# Side chains at the interface of a pyrophosphokinase minibinder

The starting design is an 81-residue minibinder that rests two helices against its target, 2-amino-4-hydroxy-6-hydroxymethyldihydropteridine pyrophosphokinase from Reinekea.

Target sequence: MKTAYIALGSNLDVPAKHIEQALEDLAQLPESNLVACSNWYKTEAIGGPANQPDYINAACCLSTALDPGLLLQELQAIEQQHGRLRLEHWGPRTLDLDIIWYQDIACQDPLLTLPHPRAHQRAFVLQPLLDLNAEFPLQGHSLSHWRQQLHDQRIEQISLA

Starting design: SEEEEFQREVKRLRREYVRLNIAFWGSGGNKGASEMLAKGWEFADLQSRARDPRLSGAERRRILKRMRELLREKRALVRAQ

Folding the sequences together gives this model.
């Protein structure tokens, strides 16, 4: 079993419902266990068309025997079940699932780069990971080091109840 | 079969486990977060052990008992928010 951290994001079609259902889907993955999920955050969309809806972002921790390639395939299948549209690069998404870090694996494949090549630049990825007490480095520094560099990126923790 | 009933109950408990995590963190869960994470790792270990098709009936009952205990403890953490 290996530890993997997954980032979740949605800004279309009742985003909170997509995030909640995605966590249930992740818990049902073969050879995998959902260990924890983070607080949820509202953030402004980065890149893409102007006036996009805000995102809801979260993260989760998986214990998995799926290798990174099989895990990626399973995540893509979940995204498709949520009706992911690929009509615009960086456009609104019903569900995005990204592997941020996979224990003992680094790779530079264009289709799967691990650790995620831009996570250290994104408060909406870093803050949920810190809620989970994630301790893996990105680009040679701690998650909290990177989070402190990004005070200009506004995120708001939300309450669901 | 007994294996099918066991796996159905594990799946039911897993679903409740996911809902409790969402409820805890969705309420702004900072108090008890370390306990929630530790219980999450134990629950994940029990799920991994539950996949072994060679489990005895006694082993299955011990796993379910501990899973139910963990869920009670997690519900208490949610209520304390």
């Amino acid at each position: 079993m290996k530890t993997a951290y997954i980032a979740l994001g949605s800004n279309l079609d009742v985003p909170a419902k997509h995030i909640e259902q995605a966590l249930e889907d992740l818990a049902q993955l073969p050879e995998s266990n959902l260990v924890a999920c983070s607080n949820w955050y509202k953030t402004e969309a980065i890149g893409g068309p102007a006036n996009q809806p805000d995102y809801i972002n979260a993260a989760c921790c998986l214990s998995t025997a799926l290798d990174p390639g099989l895990l990626l395939q399973e995540l893509q299948a979940i995204e498709q079940q949520h009706g992911r549209l690929r009509l615009e690069h960086w456009g609104p998404r019903t569900l995005d699932l990204d592997i941020i870090w996979y224990q003992d694996i680094a790779c530079q494949d264009p289709l799967l780069t691990l650790p995620h090549p831009r996570a250290h630049q994104r408060a909406f990825v870093l803050q949920p990971l810190l809620d989970l007490n994630a301790e893996f480095p990105l680009q040679g520094h701690s998650l909290s080091h990177w989070r402190q560099q990004l005070h200009d990126q506004r995120i708001e923790q939300i309450s669901l109840a | 079969s007994e294996e099918e009933e066991f796996q159905r109950e594990v799946k039911r408990l897993r679903r409740e486990y996911v809902r409790l995590n969402i409820a805890f963190w969705g309420s702004g869960g900072n108090k008890g977060a370390s306990e929630m994470l530790a219980k999450g790792w134990e629950f994940a270990d029990l799920q991994s052990r539950a996949r072994d098709p060679r489990l005895s009936g006694a082993e299955r009952r011990r796993i379910l008992k501990r899973m139910r205990e963990l869920l009670r403890e997690k519900r208490a953490l949610v209520r304390a928010q």

The binder's first helix lies along a target helix spanning Glu20 to Gln28 and reaches the strand and loop from Leu34 to Asn39. Its second helix covers the target's Thr3, Val35 and Cys61 and meets the stretch from Glu31 to Asn33.

Every structure and binding outcome here comes from computation, not experiment. Each design makes one substitution in the parent sequence, the best binder so far, and is compared with it.

## 1. Arginine 51 to glycine

Problem: Is arginine 51 to glycine an upgrade?

Solution: No, it is predicted to be a major downgrade. On the binder's second helix, Arg51 rests against the target's Glu31 and hydrogen-bonds to Asn33 and the Ser32 backbone. Glycine has no side chain to do this, and the binder can no longer be placed reliably.

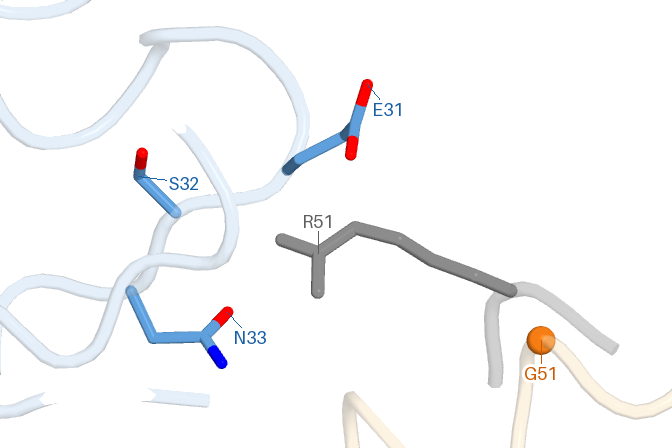
Arginine 51 to glycine beside the target's Glu31, Ser32 and Asn33, with the old side chain gray, the new residue orange and target residues blue. In every panel, a dashed line is a polar contact in that particular model; the text goes by what most predictions agree on, which may be fewer bonds.

## 2. Arginine 14 to glycine

Problem: Tighter or looser binding after arginine 14 to glycine?

Solution: Neither, really, in the prediction. Arg14, on the first helix, leans on the target's Ala27 and Gln28, while glycine makes no lasting contact. Arginine apparently contributes little here on balance. The starting design remains the parent sequence.

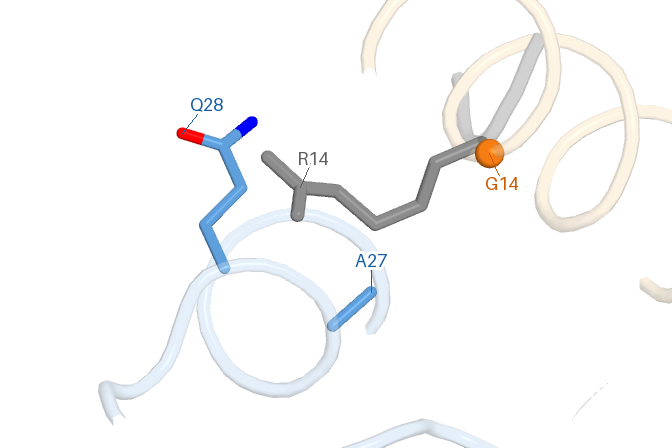
Arginine 14 to glycine near the target's Ala27 and Gln28.

## 3. Arginine 51 to threonine

Problem: Would arginine 51 to threonine make a stronger or weaker binder?

Solution: Much weaker, as modelled. The complex loses its well-defined arrangement. Threonine can form hydrogen bonds, but it is probably too short to replace arginine's links to the target's Ser32 and Asn33.

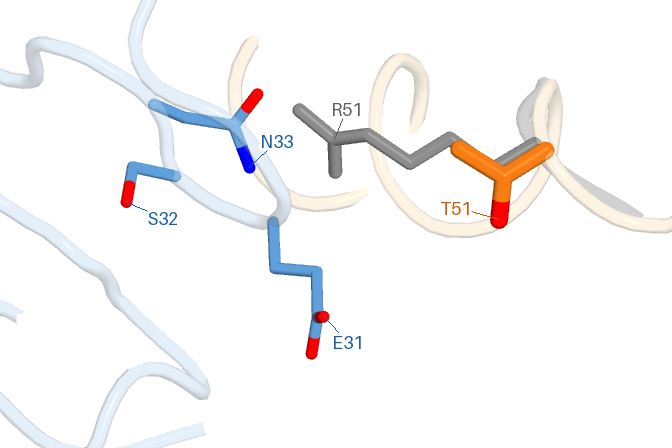
Arginine 51 to threonine beside the target's Glu31, Ser32 and Asn33.

## 4. Alanine 44 to glycine

Problem: Could you let me know whether alanine 44 to glycine is likely to hurt the interaction?

Solution: Yes, it is predicted to hurt badly. Ala44, on the second helix, nestles against the target's Asn33 and hydrogen-bonds to it through the binder's backbone. With glycine, no dependable binding position emerges. Losing the methyl group may both remove packing and loosen the helix that presents this bond.

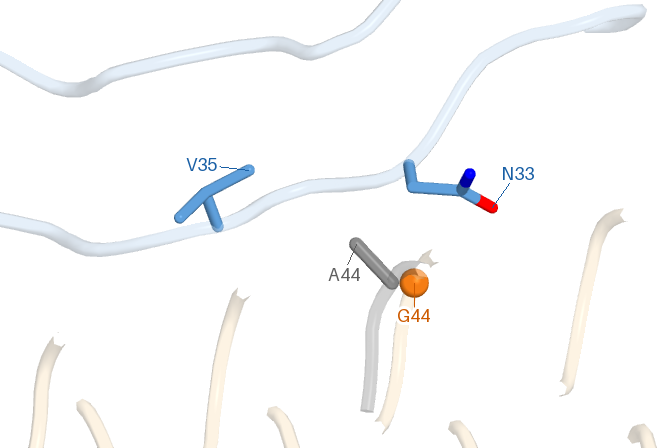
Alanine 44 to glycine beside the target's Asn33 and Val35.

## 5. Serine 48 to alanine

Problem: Could you tell me whether serine 48 to alanine loses or gains affinity?

Solution: It loses a great deal of predicted affinity. One helical turn beyond Ala44, the binder's Ser48 also hydrogen-bonds to the target's Asn33. Alanine leaves the binder's placement uncertain. Since it suits helices well and lacks only the hydroxyl, the missing bond is the likely cause.

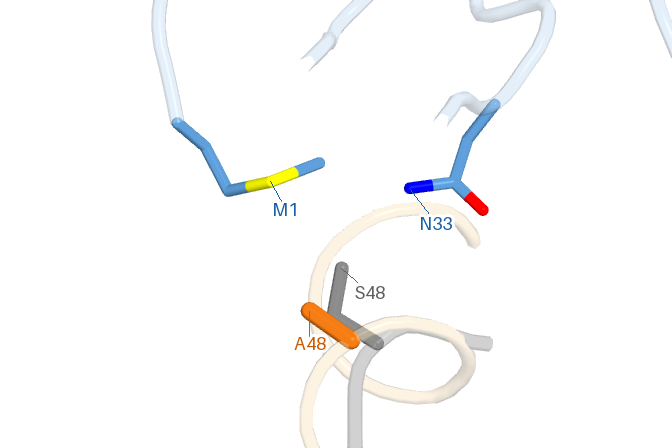
Serine 48 to alanine near the target's Met1 and Asn33.

## 6. Serine 48 to glycine

Problem: Is serine 48 to glycine positive, negative or null for affinity?

Solution: Strongly negative, by prediction. Again the hydroxyl that bonds to the target's Asn33 is gone, and the model cannot settle on a complex. Together with alanine, this suggests that being small is not enough here.

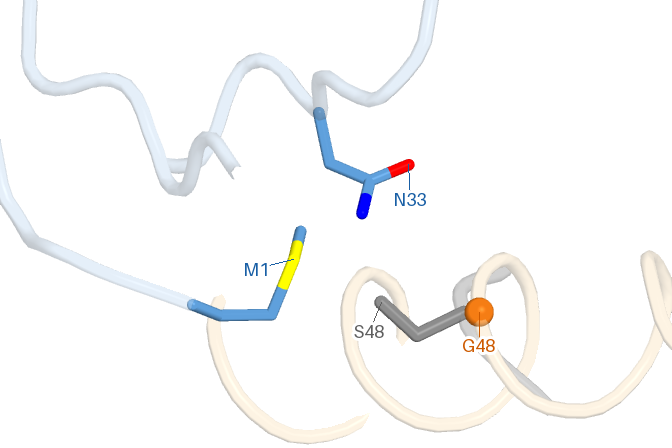
Serine 48 to glycine near the target's Met1 and Asn33.

## 7. Alanine 44 to valine

Problem: Is alanine 44 to valine an upgrade?

Solution: No, the computed result is a steep downgrade. Alanine's close fit against the target's Asn33 gives way to an ill-defined complex. Branched valine may crowd the backbone hydrogen bond, and, like glycine, it favors helices less than alanine does.

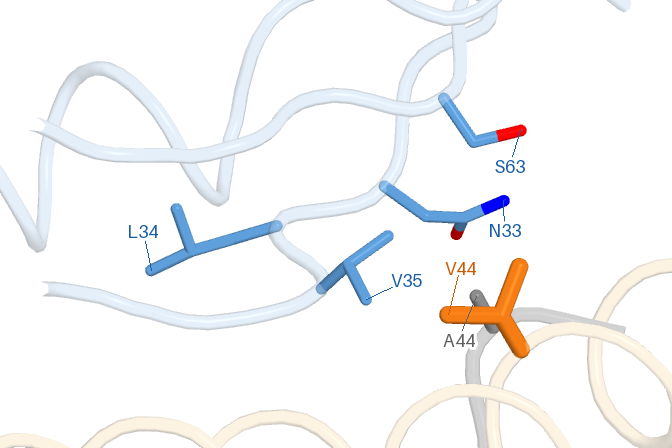
Alanine 44 to valine near the target's Asn33, Leu34, Val35 and Ser63.

## 8. Tryptophan 25 to arginine

Problem: Tighter or looser binding after tryptophan 25 to arginine?

Solution: Tighter, in the prediction. Near the end of the first helix, Trp25 hydrogen-bonds to the target's Cys37 backbone and presses against Cys37, Ser38, Asn39 and Asp131. Arginine only brushes Asn39, Gln157, Ser159 and Leu160.

The binder's Gly29 gains a backbone hydrogen bond to the target's Asn133, but Gly26 loses its bonds to Ser159 and Leu160, and the binder's Leu37 leaves Leu132. These contacts do not explain the gain, though a flexible, charged side chain may suit this largely polar patch. This design becomes the parent sequence.

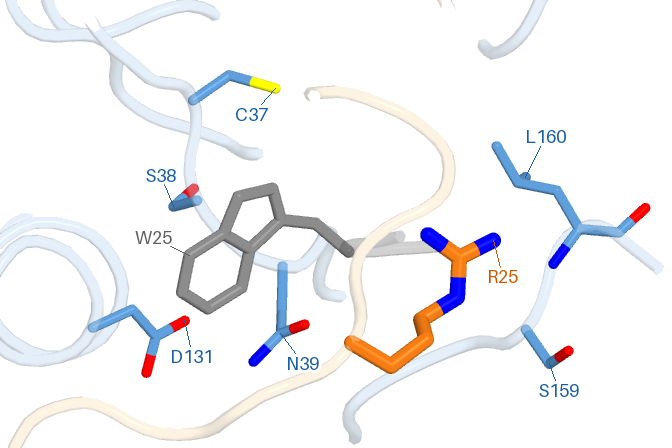
Tryptophan 25 to arginine among the target's Cys37, Ser38, Asn39, Asp131, Ser159 and Leu160.

## 9. Arginine 25 to leucine

Problem: Would arginine 25 to leucine make a stronger or weaker binder?

Solution: Far weaker, as computed. Leucine sits against the target's Cys37, Ser38 and Asn39, where arginine makes only glancing contact, and the binder's Gly29 loses its bond to Asn133. Unlike tryptophan and arginine, leucine has no side-chain hydrogen-bond donor, so it may cover polar groups without satisfying them.

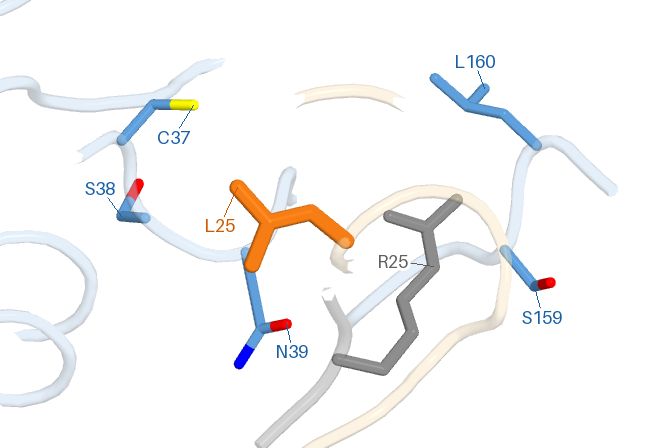
Arginine 25 to leucine near the target's Cys37, Ser38 and Asn39.

## 10. Isoleucine 22 to lysine

Problem: Would you mind saying whether isoleucine 22 to lysine is likely to hurt the interaction?

Solution: No, predicted binding stays about the same. Ile22, on the first helix, touches the target's Leu23 and Trp40. Lysine keeps Leu23 and trades Trp40 for a salt bridge with Glu24. The binder's Arg25 also settles against Cys37 and Ser38, bonding to the Cys37 backbone, while Gly29 releases Asn133. The exchanges seem to cancel, and the parent sequence keeps isoleucine.

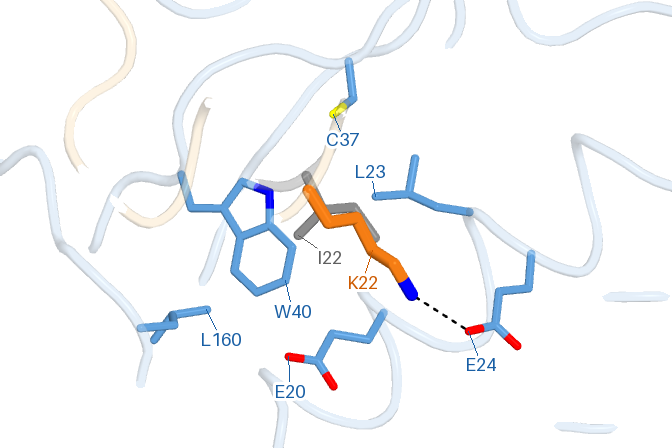
Isoleucine 22 to lysine near the target's Leu23, Glu24 and Trp40.

## 11. Tryptophan 41 to valine

Problem: I'd be thankful to know whether tryptophan 41 to valine loses or gains affinity.

Solution: It is expected to lose heavily. From the second helix, Trp41 spreads over the target's Thr3, Val35, Cys61 and Ser63. Valine merely grazes Val35, probably leaving this strand surface uncovered. Contacts along the first helix also shift, and new bonds from the binder's Asn21 to the target's Leu34 and Val35 backbone do not compensate.

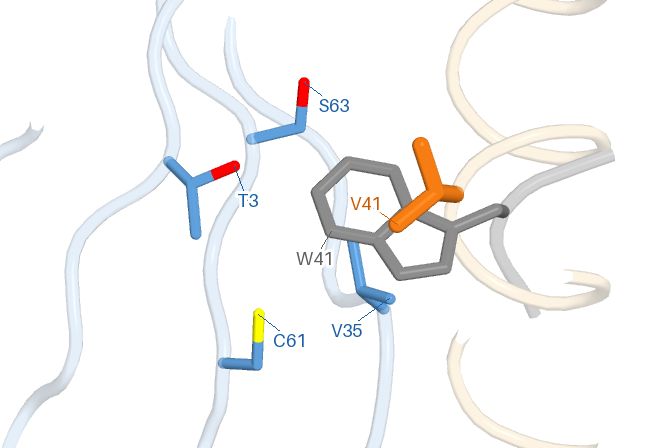
Tryptophan 41 to valine over the target's Thr3, Val35, Cys61 and Ser63.

## 12. Serine 34 to histidine

Problem: How does serine 34 to histidine rate for affinity: positive, negative or null?

Solution: Null, by prediction. At this second-helix position, both residues just skim the target's Asn133, and the binder's Leu37 loses its own contact with that residue. The position appears peripheral, and serine stays.

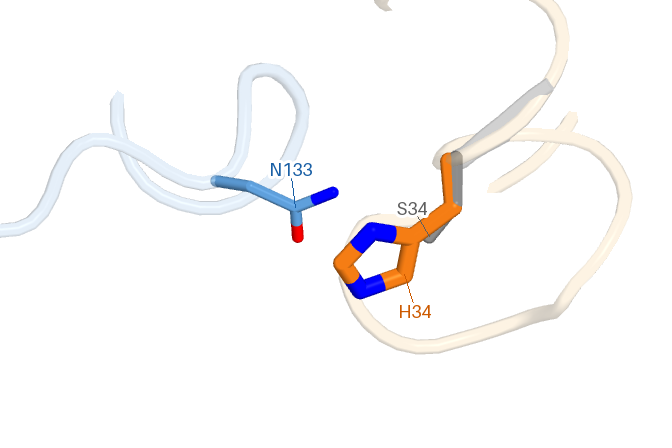
Serine 34 to histidine near the target's Asn133.

## 13. Arginine 51 to tyrosine

Problem: Is arginine 51 to tyrosine an upgrade?

Solution: No, it is modelled as a large downgrade. Tyrosine keeps none of arginine's contacts with the target's Glu31, Ser32 and Asn33, despite new first-helix contacts with Ala27 and Leu34. A rigid ring with one hydroxyl probably cannot mimic arginine's flexible reach and multiple donors.

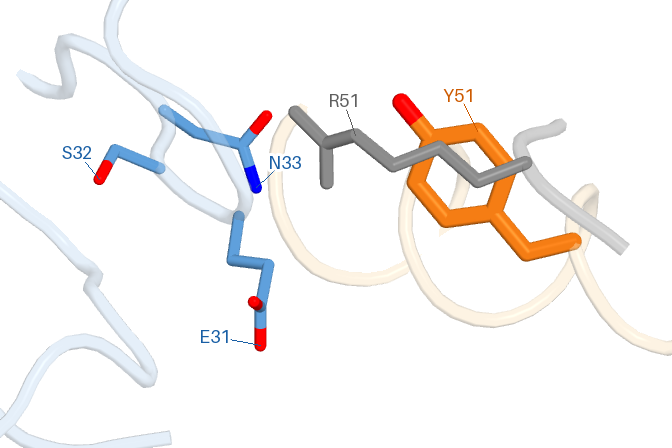
Arginine 51 to tyrosine beside the target's Glu31, Ser32 and Asn33.

## 14. Isoleucine 22 to tyrosine

Problem: Tighter or looser binding after isoleucine 22 to tyrosine?

Solution: Much looser, according to the model. Tyrosine gives up the target's Leu23 and Trp40 and scarcely reaches Cys37. New salt bridges from the binder's Arg15 and Arg19 to Glu24 do not offset this. Isoleucine and lysine both lay an aliphatic chain on Leu23, a fit the bulky ring seems unable to adopt.

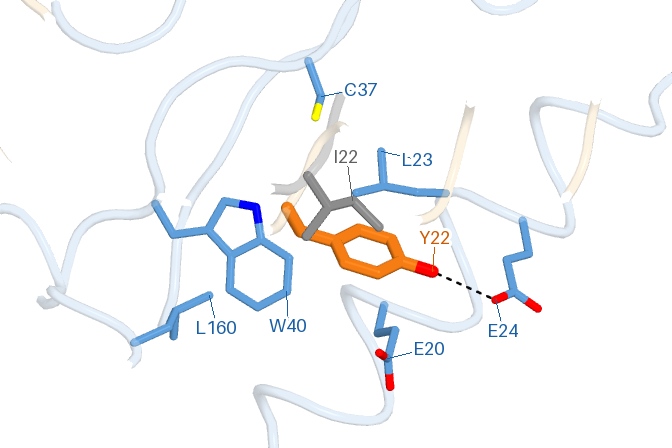
Isoleucine 22 to tyrosine near the target's Leu23, Cys37 and Trp40.

## 15. Arginine 51 to methionine

Problem: Would you call the binder stronger or weaker after arginine 51 to methionine?

Solution: Its predicted binding is far weaker. Methionine finds no stable hold on the target's Glu31, Ser32 or Asn33, and new bonds from the binder's Arg14 to the Ala27 and Ser32 backbone do not rescue it. Methionine is long and flexible, so arginine's charged, hydrogen-bonding tip is probably what counts.

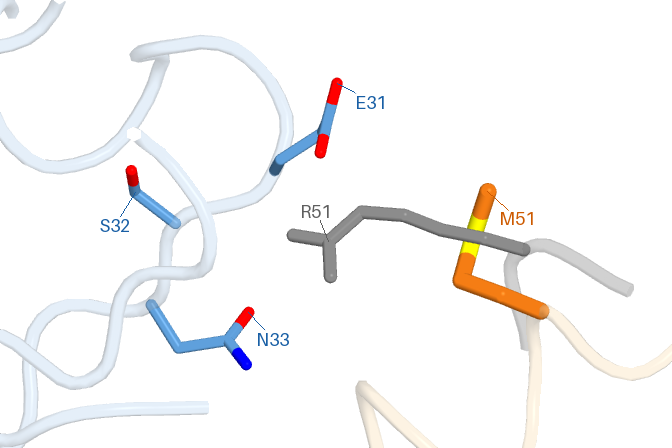
Arginine 51 to methionine beside the target's Glu31, Ser32 and Asn33.

## 16. Arginine 14 to methionine

Problem: If it isn't too much trouble, is arginine 14 to methionine likely to hurt the interaction?

Solution: No, it is predicted to help. Methionine rests on the same target residues, Ala27 and Gln28. Meanwhile the binder's Arg25 moves against Cys37 and Ser38 and bonds to the Cys37 backbone, as Gly29 releases Asn133.

The same rearrangement accompanies lysine at position 22 with no net benefit, so it may not explain the gain. Methionine perhaps provides the packing that glycine lacks without the cost of partly burying arginine's charge. This design becomes the parent sequence.

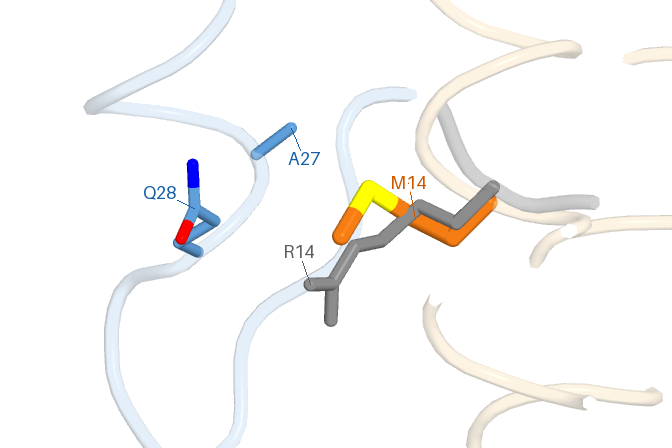
Arginine 14 to methionine against the target's Ala27 and Gln28.

## 17. Glutamate 3 to arginine

Problem: Could you tell me whether glutamate 3 to arginine loses or gains affinity?

Solution: Neither gain nor loss is predicted. At the start of the first helix, neither residue keeps in contact with the target, which probably explains why reversing the charge matters so little. The binder's Leu37 regains the target's Leu132 without evident benefit, and glutamate stays.

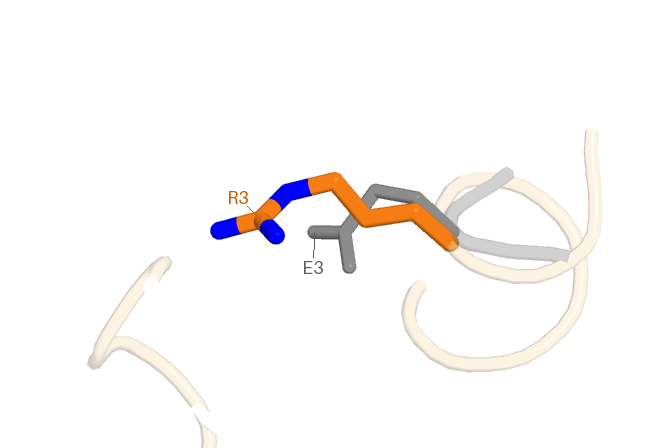
Glutamate 3 to arginine, with no target residue close enough to be drawn.

## 18. Tyrosine 17 to histidine

Problem: Would you rate tyrosine 17 to histidine as positive, negative or null for affinity?

Solution: Positive, as predicted. Tyr17, on the first helix, hydrogen-bonds to the target's Val35 backbone. Histidine bonds to the neighboring Leu34 backbone instead, the binder's Asn21 takes over Val35, and the binder's Leu37 regains Leu132. The shorter side chain plausibly lets two binder residues share the strand's edge. The substitution is kept.

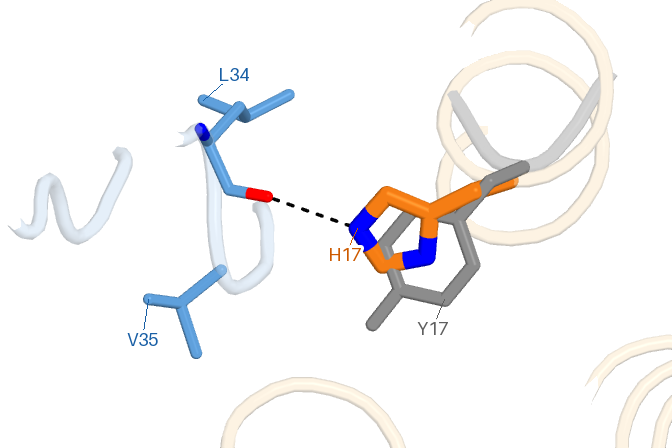
Tyrosine 17 to histidine beside the target's Leu34 and Val35.

## What this target wants from a binder

The best design combines tryptophan 25 to arginine, arginine 14 to methionine and tyrosine 17 to histidine. Its predicted binding is far better than the starting design's, and its interface is modelled with confidence.

Final design: SEEEEFQREVKRLMREHVRLNIAFRGSGGNKGASEMLAKGWEFADLQSRARDPRLSGAERRRILKRMRELLREKRALVRAQ

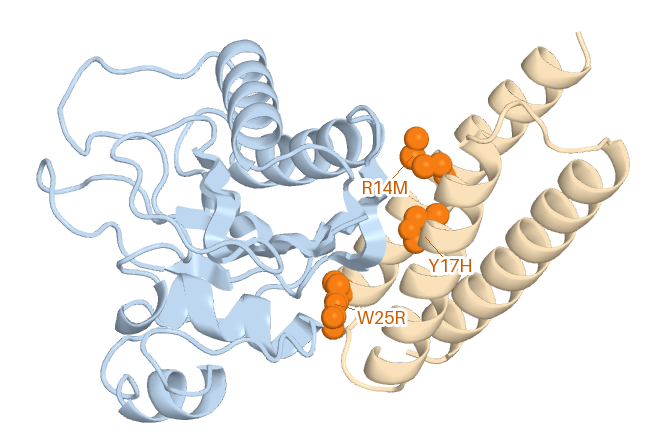
The whole final complex, with the target pale blue, the binder pale orange and the side chains that differ from the start as orange spheres.

On the binder's second helix, the predictions favor preserving the group around the target's Asn33: alanine at 44 for a close fit, serine at 48 for its hydroxyl, and arginine at 51 for its long reach and hydrogen-bonding tip. They also favor tryptophan's broad ring at 41, covering the target's Thr3, Val35 and Cys61.

On the first helix, they favor methionine at 14 against the target's Ala27, and an aliphatic chain at 22, isoleucine or lysine, against Leu23. Hydrogen-bonding side chains suit the target's strand and adjoining loop. The binder's His17 and Asn21 engage the Leu34 and Val35 backbone, and Arg25 ends up bonding to Cys37 and Asp131.

The predictions argue against replacing the binder's Ala44, Ser48 or Arg51, shrinking Trp41, or placing tyrosine at 22 or leucine at 25. Binder positions 3 and 34 appear to offer some freedom, though each is tested with only one substitution.